# A nanobody against the helical face of a Dps protein

The surface covered by the nanobody was mostly helical, with a patch of leucine, valine and phenylalanine side chains bordered by aspartates and glutamates. It belonged to a DNA-binding ferritin-like protein of the Dps family, from Bacilli. All structures and binding changes described here were predicted by computation, and none was observed experimentally.

Target sequence: MENKRSLLDCMLGLEEKKVWKAMEARAKELPESYYEDYKALQKYLWISGTGEWEQSKLIFNGLLDLLEELAAEGRQLTDVTGPDVAAFCDELAENKDWRDKYRQKLNKSVKLEEI

Starting nanobody: DVQLQASGGGSVQAGGSLRLSCVASQNISFGNTDGWYRQVPGSQRERVALILGTVSASAGSVEGRFTISRDNAKNSIYLQMNNLKPEDSAVYYCRAQWYSDYWGQGTQVTVSS

Here is the predicted structure of the unmutated complex.
């Protein structure tokens, strides 16, 4: 029996929780071994600390995209990452694309005062 | 907003090759999930390749003939299409997942038998 309340519920607002549940529903449509890979990747990234919802959302959607293509081709995750899957995850977590949104917001606010 | 500009399409005979390019304007960083999609009139747009970090994959429908790559210095992604077939004829769109979804305007690829 799944618990309706989790630590995730305590950390995310209502809209973020809906997005996360949609990603889980998408993941459950993967063949079993790929779903298990997704859950392992998700757990590792959560524990190792991406720390930010926008980055986590981008990473998890990207992993789903990748696993769907691999499943369609019958390829294993390690065929593309190599044996050090954690190194692949660590590289993704170092990506700072999520900050570009906040950087642009700041720069836009300051530029509005130039005129 | 920032725009993606796709180019490199054209007409080619079956068996030929094309290289598509997609250049992101100013504040888009390629670097999460980026991809190439194609669409023929009356059908849904389908993903043909994606790149996530340093890892890439292509759709089974293209049977290993297409390769996506990313050059962050040029703020660009590419699709190398080899051994082209008439069924590859479509409009090809690039996609960048930044803080929103961004799509290129499309570039037509036409493969004649």
């Amino acid at each position: 029996m799944e618990n309706k309340r989790s630590l995730l519920d305590c950390m995310l607002g209502l809209e973020e929780k809906k997005v996360w549940k949609a990603m889980e529903a998408r993941a459950k449509e993967l063949p079993e071994s790929y779903y298990e890979d997704y859950k392992a990747l998700q757990k590792y990234l959560w524990i190792s600390g991406t720390g930010e919802w926008e980055q986590s959302k981008l990473i998890f959607n990207g992993l789903l995209d990748l696993l769907e293509e691999l499943a369609a081709e019958g390829r294993q995750l390690t065929d593309v990452t190599g044996p050090d899957v954690a190194a692949f995850c660590d590289e993704l977590a170092e990506n700072k694309d999520w900050r570009d949104k906040y950087r642009q917001k700041l720069n836009k606010s300051v530029k509005l005062e130039e005129i | 907003d920032v725009q993606l500009q796709a180019s490199g399409g054209g007409s080619v005979q079956a068996g030929g090759s094309l290289r598509l390019s997609c250049v992101a304007s100013q504040n888009i960083s390629f670097g999460n999930t980026d991809g190439w999609y194609r669409q023929v009139p009356g059908s849904q747009r389908e993903r043909v390749a994606l790149i996530l970090g340093t890892v890439s994959a292509s759709a089974g429908s293209v049977e290993g003939r297409f390769t996506i790559s990313r050059d962050n210095a040029k703020n660009s992604i590419y699709l190398q299409m080899n051994n082209l077939k008439p069924e590859d004829s479509a409009v090809y769109y690039c996609r960048a997942q930044w803080y929103s979804d961004y799509w290129g305007q499309g570039t037509q690829v036409t493969v004649s038998s």

Residues were numbered sequentially along each chain, without an antibody numbering scheme. In the starting model, the binder's CDR2 lay over the nonpolar patch, framework Arg47 faced the acidic border, and CDR1 and CDR3 reached toward target Leu58 and Asp100. Each mutant was built on the best design so far, called the parent sequence, and compared with it.

## CDR1 and the tip of CDR3

Basically, G31D+Y99F left predicted binding where it was. Binder Phe99 kept the tyrosine's contact with target Lys101 and added Tyr102 and Lys105. However, binder Asp31 lost the glycine's backbone hydrogen bond to target Asn95, and binder Trp98 left target Asp100. Gains and losses may have cancelled, and neither mutation was kept.

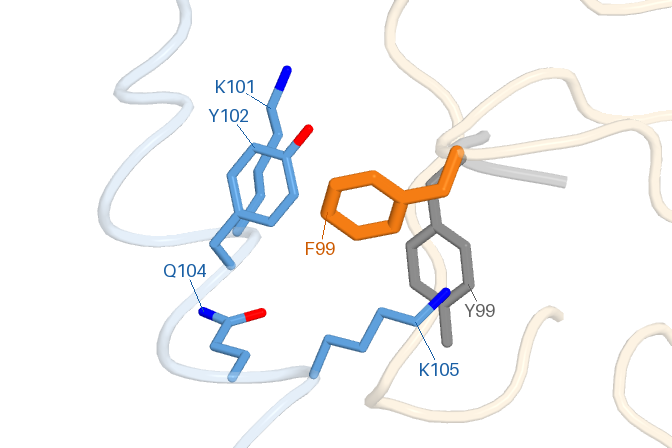
Y99F beside target Lys101, Tyr102 and Lys105, with the old side chain gray, the new one orange and target residues blue. Each close-up shows one of several predicted models, with close polar atoms joined by dashes; some don't hold up in repeat predictions, and the text doesn't count them.

Next, N27Y+N32G was examined, and predicted binding was enhanced. The contacts offered little explanation. Position 27 traded packing on target Gln104 for a faint touch on Asp97, while position 32 lost its hydrogen bonds to target Leu58 and Asp97. Binder Thr33 did gain a hydrogen bond to target Asp65, so glycine may have let CDR1 settle differently. This mutant became the parent sequence.

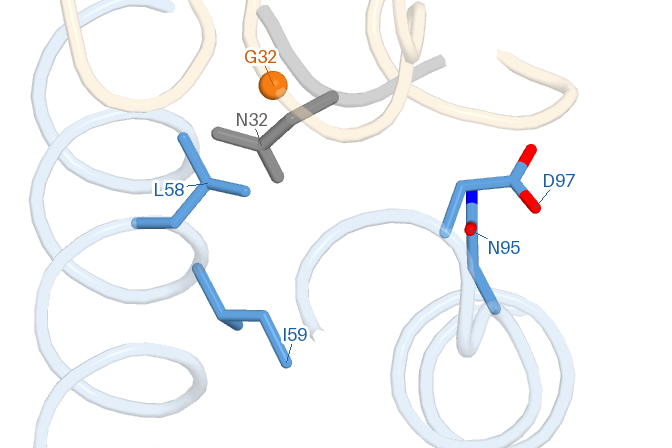
N32G near target Leu58, Asn95 and Asp97.

## CDR2 and its neighbors on the central helix

For V55Y+Q97I against the parent sequence, the computed outcome was strongly negative, with no reliable binding arrangement. Binder Val55 had nestled among target Leu66, Val80, Thr81 and Phe88, whereas binder Gln97 had only grazed target Leu58 and Asp65. Tyrosine was plausibly too large for the valine's site, although the isoleucine could not be cleared of blame. The mutant was discarded.

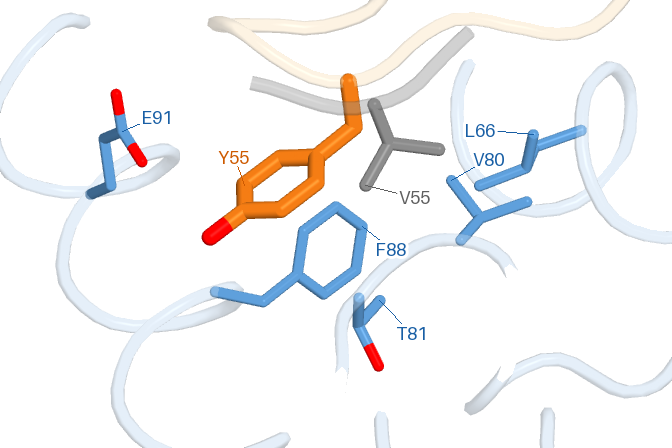
V55Y among target Leu66, Val80, Thr81 and Phe88.

Engineered into the parent sequence, S58K+W98Y preserved predicted binding. Binder Lys58, like the serine, only brushed target Glu69 and Glu73, forming no salt bridge despite its complementary charge. Binder Tyr98 lay against target Asp97 and Asp100 as tryptophan had, suggesting that either ring could serve. The parent sequence was retained.

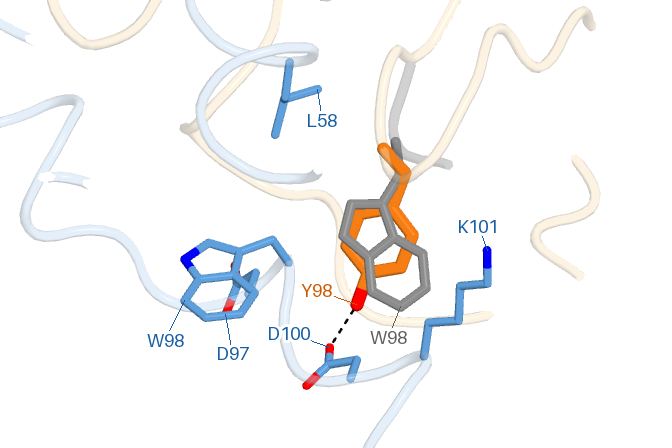
W98Y beside target Asp97, Asp100 and Lys101.

Overall, T33E+L50F+V55I+S56N pushed predicted binding sharply downward, and the complex could not be modelled with confidence. Binder Thr33 had hydrogen-bonded to target Asp65, where glutamate would bring like charges together. Binder Leu50, against target Asp65, Leu66 and Glu69, and Val55, in the nonpolar patch, both grew bulkier, while Ser56 had only skimmed target Val80. Repulsion or crowding could have been responsible, and all four mutations were dropped.

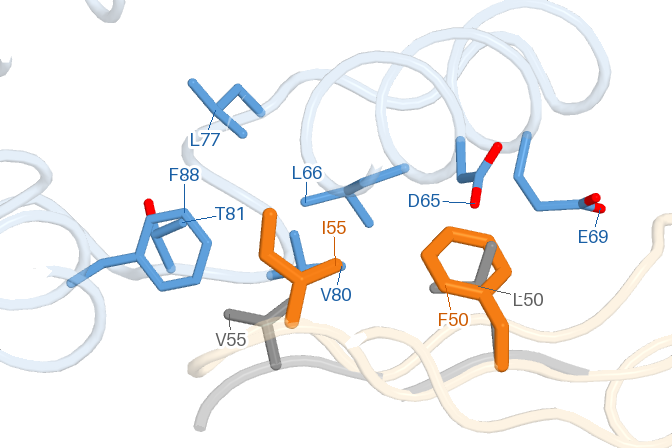
V55I and L50F, laid onto the parent's pose, near target Asp65, Leu66, Val80 and Phe88.

When L50N+A59K was examined, predicted binding was greatly diminished, and no dependable pose emerged. Asparagine put a polar amide where binder Leu50 had covered target Leu66. Lysine added bulk where binder Ala59 had come close enough for its backbone to hydrogen-bond to target Glu69. Either could have disturbed the fit, and neither was kept.

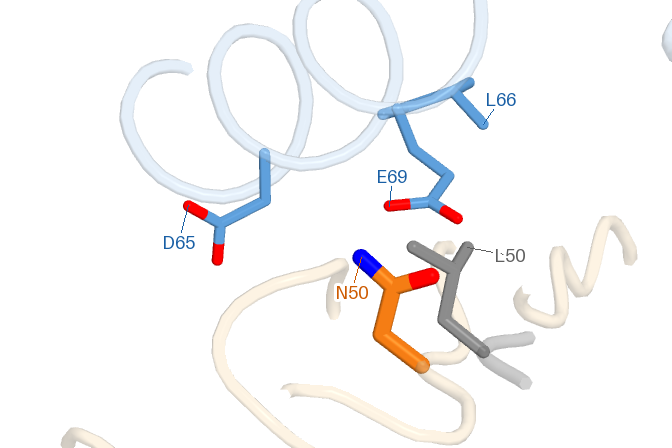
L50N facing target Asp65, Leu66 and Glu69.

## CDR1 around target Asp65 and Asp97

For G31Y+T33E, the computed outcome was far below that of the parent sequence, with no trustworthy placement on the target. A large ring replaced binder Gly31, which had lightly touched target Leu58 and Asn95, and glutamate again displaced the threonine bonded to target Asp65. Both mutants containing T33E had now fared badly, consistent with charge repulsion, though it was never tested alone. The parent sequence stood.

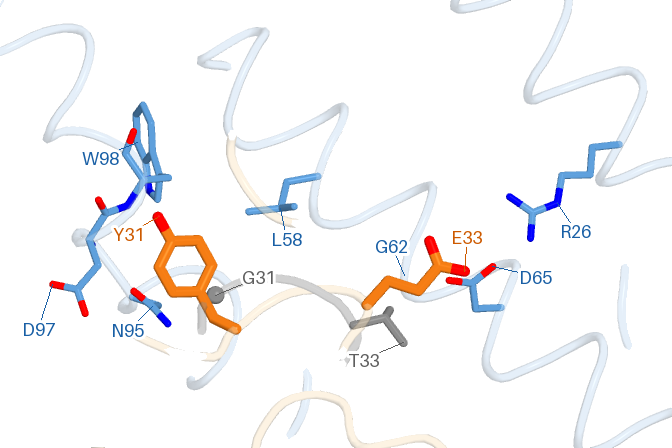
T33E and G31Y, laid onto the parent's pose, near target Leu58, Asp65 and Asn95.

Introduced together, F30S+W98Y maintained predicted binding. Binder Ser30 hydrogen-bonded to target Asn95, which phenylalanine had hardly reached, and binder Tyr98 bonded to the backbone of target Asp97 but no longer lay on Asp100. Contacts with target Glu73 and Glu91 lapsed elsewhere, perhaps offsetting the new bonds. The pair was not carried forward.

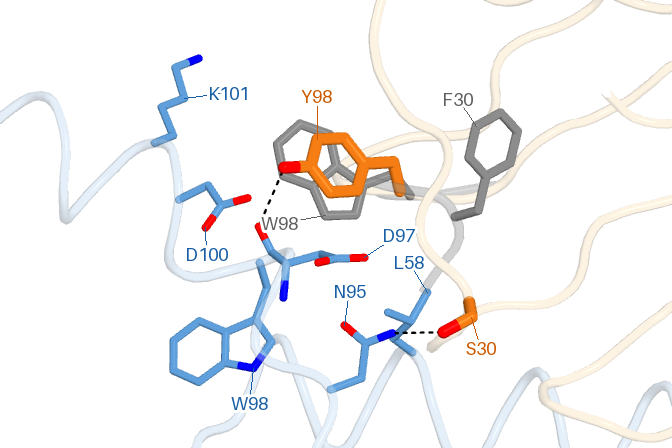
W98Y and F30S near target Asn95, Asp97 and Asp100.

In the model, F30T+G31K+S58Y+Q97D moved binding upward. Binder Thr30 engaged target Asp97 through both backbone and hydroxyl. Binder Lys31 stretched along target Gln55 and Ile59 and hydrogen-bonded to the backbone of Leu92, Ala93 and Glu94, at a helix end where exposed carbonyls welcome donors. Binder Tyr27 now rested on target Asp100 and Lys101, and binder Asp97 on target Leu58, while Tyr58 remained peripheral.

Binder Trp98 and Tyr99 lost their earlier packing, so CDR1 appeared to take over from CDR3 here. No single mutation could be credited, and all four entered the parent sequence.

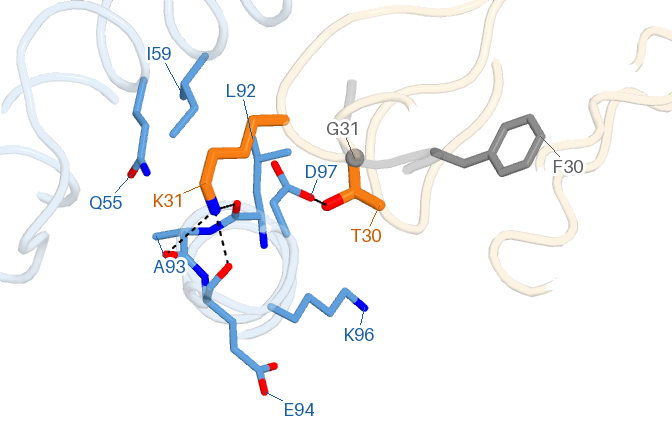
G31K and F30T beside target Gln55, Ile59, Leu92, Ala93, Glu94 and Asp97.

Next came K31S+W98N, which left predicted binding unaffected. Binder Ser31 lost the lysine's bonds to target Ala93 and Glu94, but still reached the Leu92 backbone and bonded to Gln55 and Asp97. Position 98 made little contact as either residue. Neither the positive charge nor the ring seemed essential, but the parent sequence stayed unchanged.

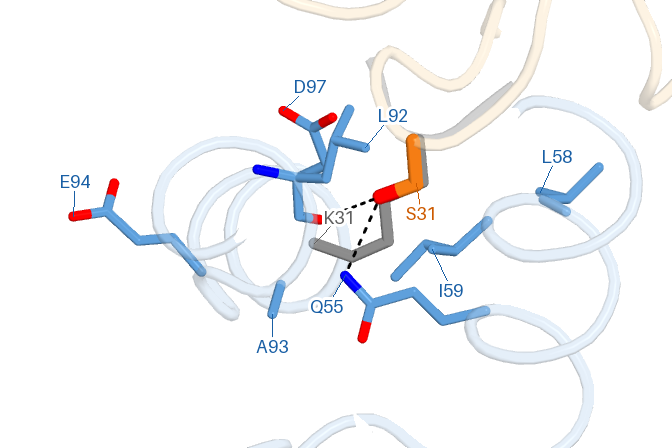
K31S near target Gln55, Ile59, Leu92 and Asp97.

For K31S+T54S against the parent sequence, the computed outcome was flat. Binder Ser31 hydrogen-bonded to target Gln55, Asn95 and the Leu92 backbone, again standing in for lysine. Binder Ser54 exchanged threonine's packing on target Glu91 for hydrogen bonding, while binder Tyr27 lost its hold on target Asp100 and Lys101. These small hydroxyl side chains were tolerated but not adopted.

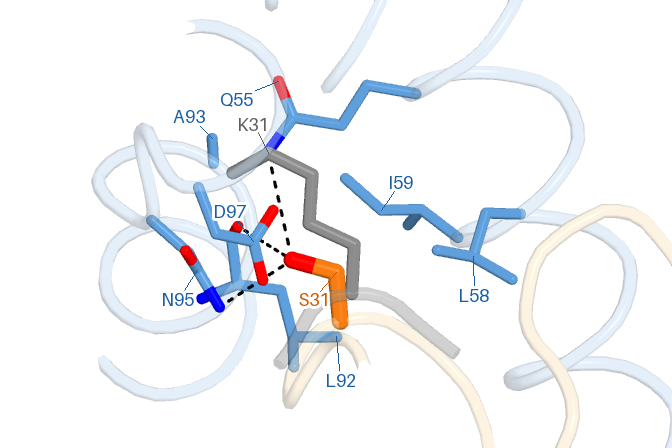
K31S near target Gln55, Leu92 and Asn95.

## The edges of the interface

Engineered into the parent sequence, T54Y+Y58R loosened predicted binding. Binder Tyr54 extended its packing from target Glu91 to Phe88. Binder Arg58 gained a backbone hydrogen bond to target Glu73 but brought positive charge near target Arg75, which lost its salt bridge with binder Glu63. Binder Thr30 also let go of target Asp97. These losses probably outweighed the added packing, and the mutant was set aside.

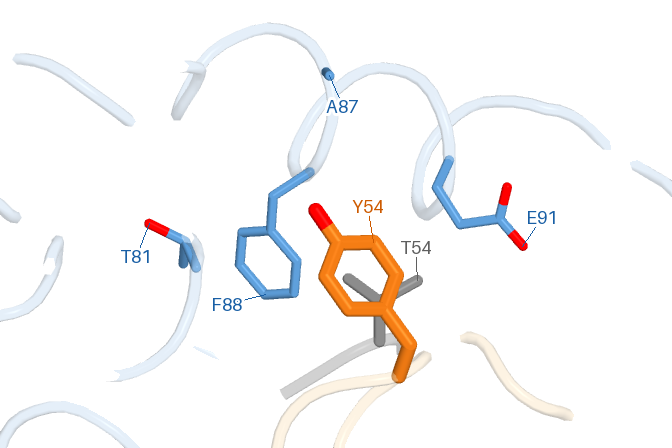
T54Y beside target Phe88 and Glu91.

Basically, D34V+Y99G pushed predicted binding upward. Binder position 34 had no persistent target contact before or after, and Gly99 gave up the tyrosine's packing on target Glu54 and Leu58, so contacts at the mutated sites did not explain the gain. Binder Arg47, however, formed salt bridges with target Asp65 and Glu68, despite nearing Arg26. Removing a negative charge near an acidic surface, or freeing CDR3, may have helped. This mutant became the parent sequence.

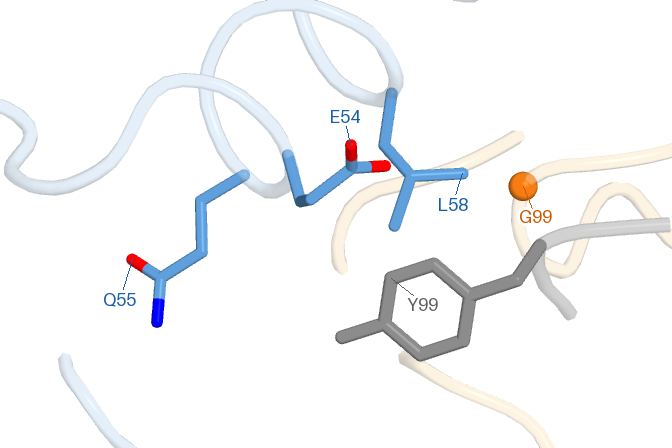
Y99G near target Glu54, Gln55 and Leu58.

## The nonpolar patch and the adjoining helix end

Y27N+K31H+G32M+L52T was then examined, and predicted binding was diminished. Binder Leu52 had fitted among target Gly62, Leu63, Leu66, Phe88 and Leu92; the shorter threonine bonded to the Gly62 backbone but lost Leu63. Binder His31 retained much of the lysine's site, and Met32, like glycine, scarcely touched target Leu58. Binder positions 27, 29 and 30 all lost their bonds to target Asp97. Poorer nonpolar packing and a loosened CDR1 were both plausible causes, and the mutations were dropped.

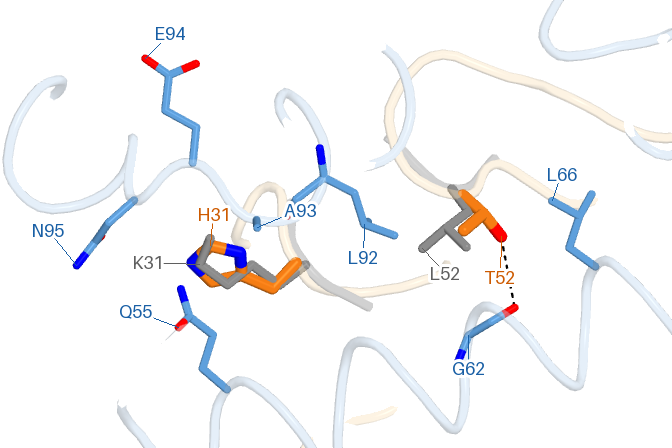
K31H and L52T near target Gln55, Gly62, Leu66 and Leu92.

For K31V+L52Y against the parent sequence, the computed outcome was negative. Binder Val31 lay against target Leu58, Ile59 and Asn95 but could not replace the lysine's hydrogen bonds. Binder Tyr52 kept the leucine's neighbors and bonded to the backbone of target Ile59 and Leu63, yet binder Thr54 left target Glu91. The larger ring may have shifted CDR2, although the two effects were not separated. The parent sequence was retained.

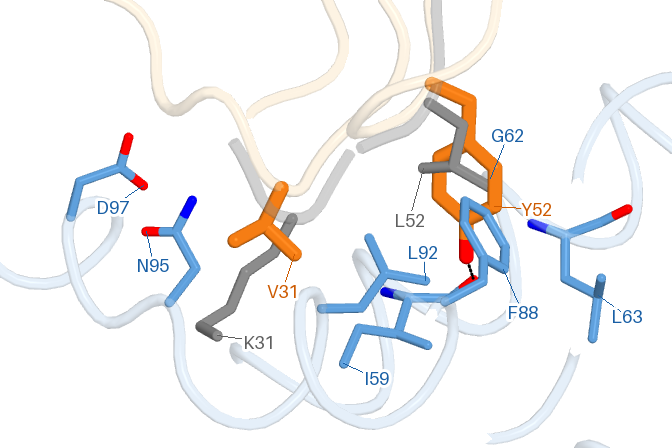
L52Y and K31V near target Ile59, Leu63, Phe88, Leu92 and Asn95.

Built into the parent sequence, Y27N+K31G+V34A+T54S preserved predicted binding. Binder Asn27 and Gly31 kept only glancing contacts in place of the tyrosine and lysine networks, and Ala34 stayed clear of the target. Binder Ser54 hydrogen-bonded to target Glu91, and binder Trp98 gained a backbone bond to target Lys101. Either these compensated, or Tyr27 and Lys31 contributed less than their contacts suggested. The mutant was not adopted.

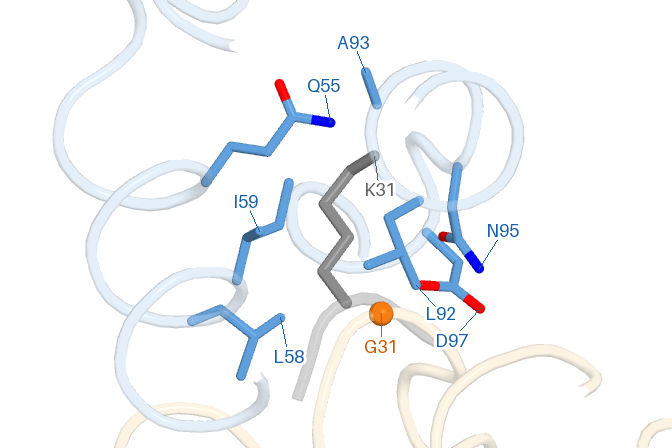
K31G near target Gln55, Ile59, Leu92 and Asn95.

## The interface as a whole

The best design carried N27Y+F30T+G31K+N32G+D34V+S58Y+Q97D+Y99G. It was predicted to bind far better than the starting nanobody, through a confidently modelled interface.

Final nanobody: DVQLQASGGGSVQAGGSLRLSCVASQYISTKGTVGWYRQVPGSQRERVALILGTVSAYAGSVEGRFTISRDNAKNSIYLQMNNLKPEDSAVYYCRADWGSDYWGQGTQVTVSS

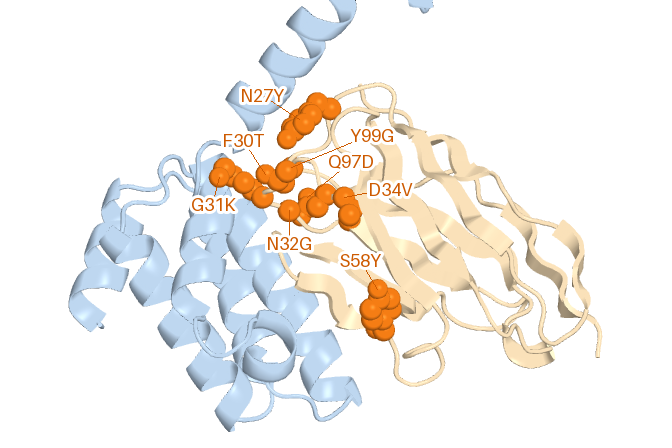
The final complex, with the target pale blue, the binder pale orange and side chains that differ from the start as orange spheres.

The predictions favored a core of medium-sized aliphatic side chains, with binder Leu50, Leu52 and Val55 covering the patch around target Leu66 and Phe88. Every mutant that altered one of them, whether toward bulk or polarity, fared worse, although each carried other mutations too. Along the acidic border, the favored designs kept the hydroxyl of binder Thr33 at target Asp65, the positive charge of Arg47 at target Asp65, Glu68 and Glu69, and a small Ala59 with its backbone at target Glu69.

In CDR1, the predictions favored glycine at 32, a small hydrogen-bond donor at 30 for target Asp97, and an uncharged residue at 34. Binder Tyr27 and Lys31 made extensive contacts but proved replaceable, and position 54 accepted threonine or serine. Aromatic side chains at 98 and 99 appeared dispensable. The changes to avoid, on these predictions, were reshaping the aliphatic core, placing an acid at binder position 33 opposite target Asp65, and bringing arginine close to target Arg75.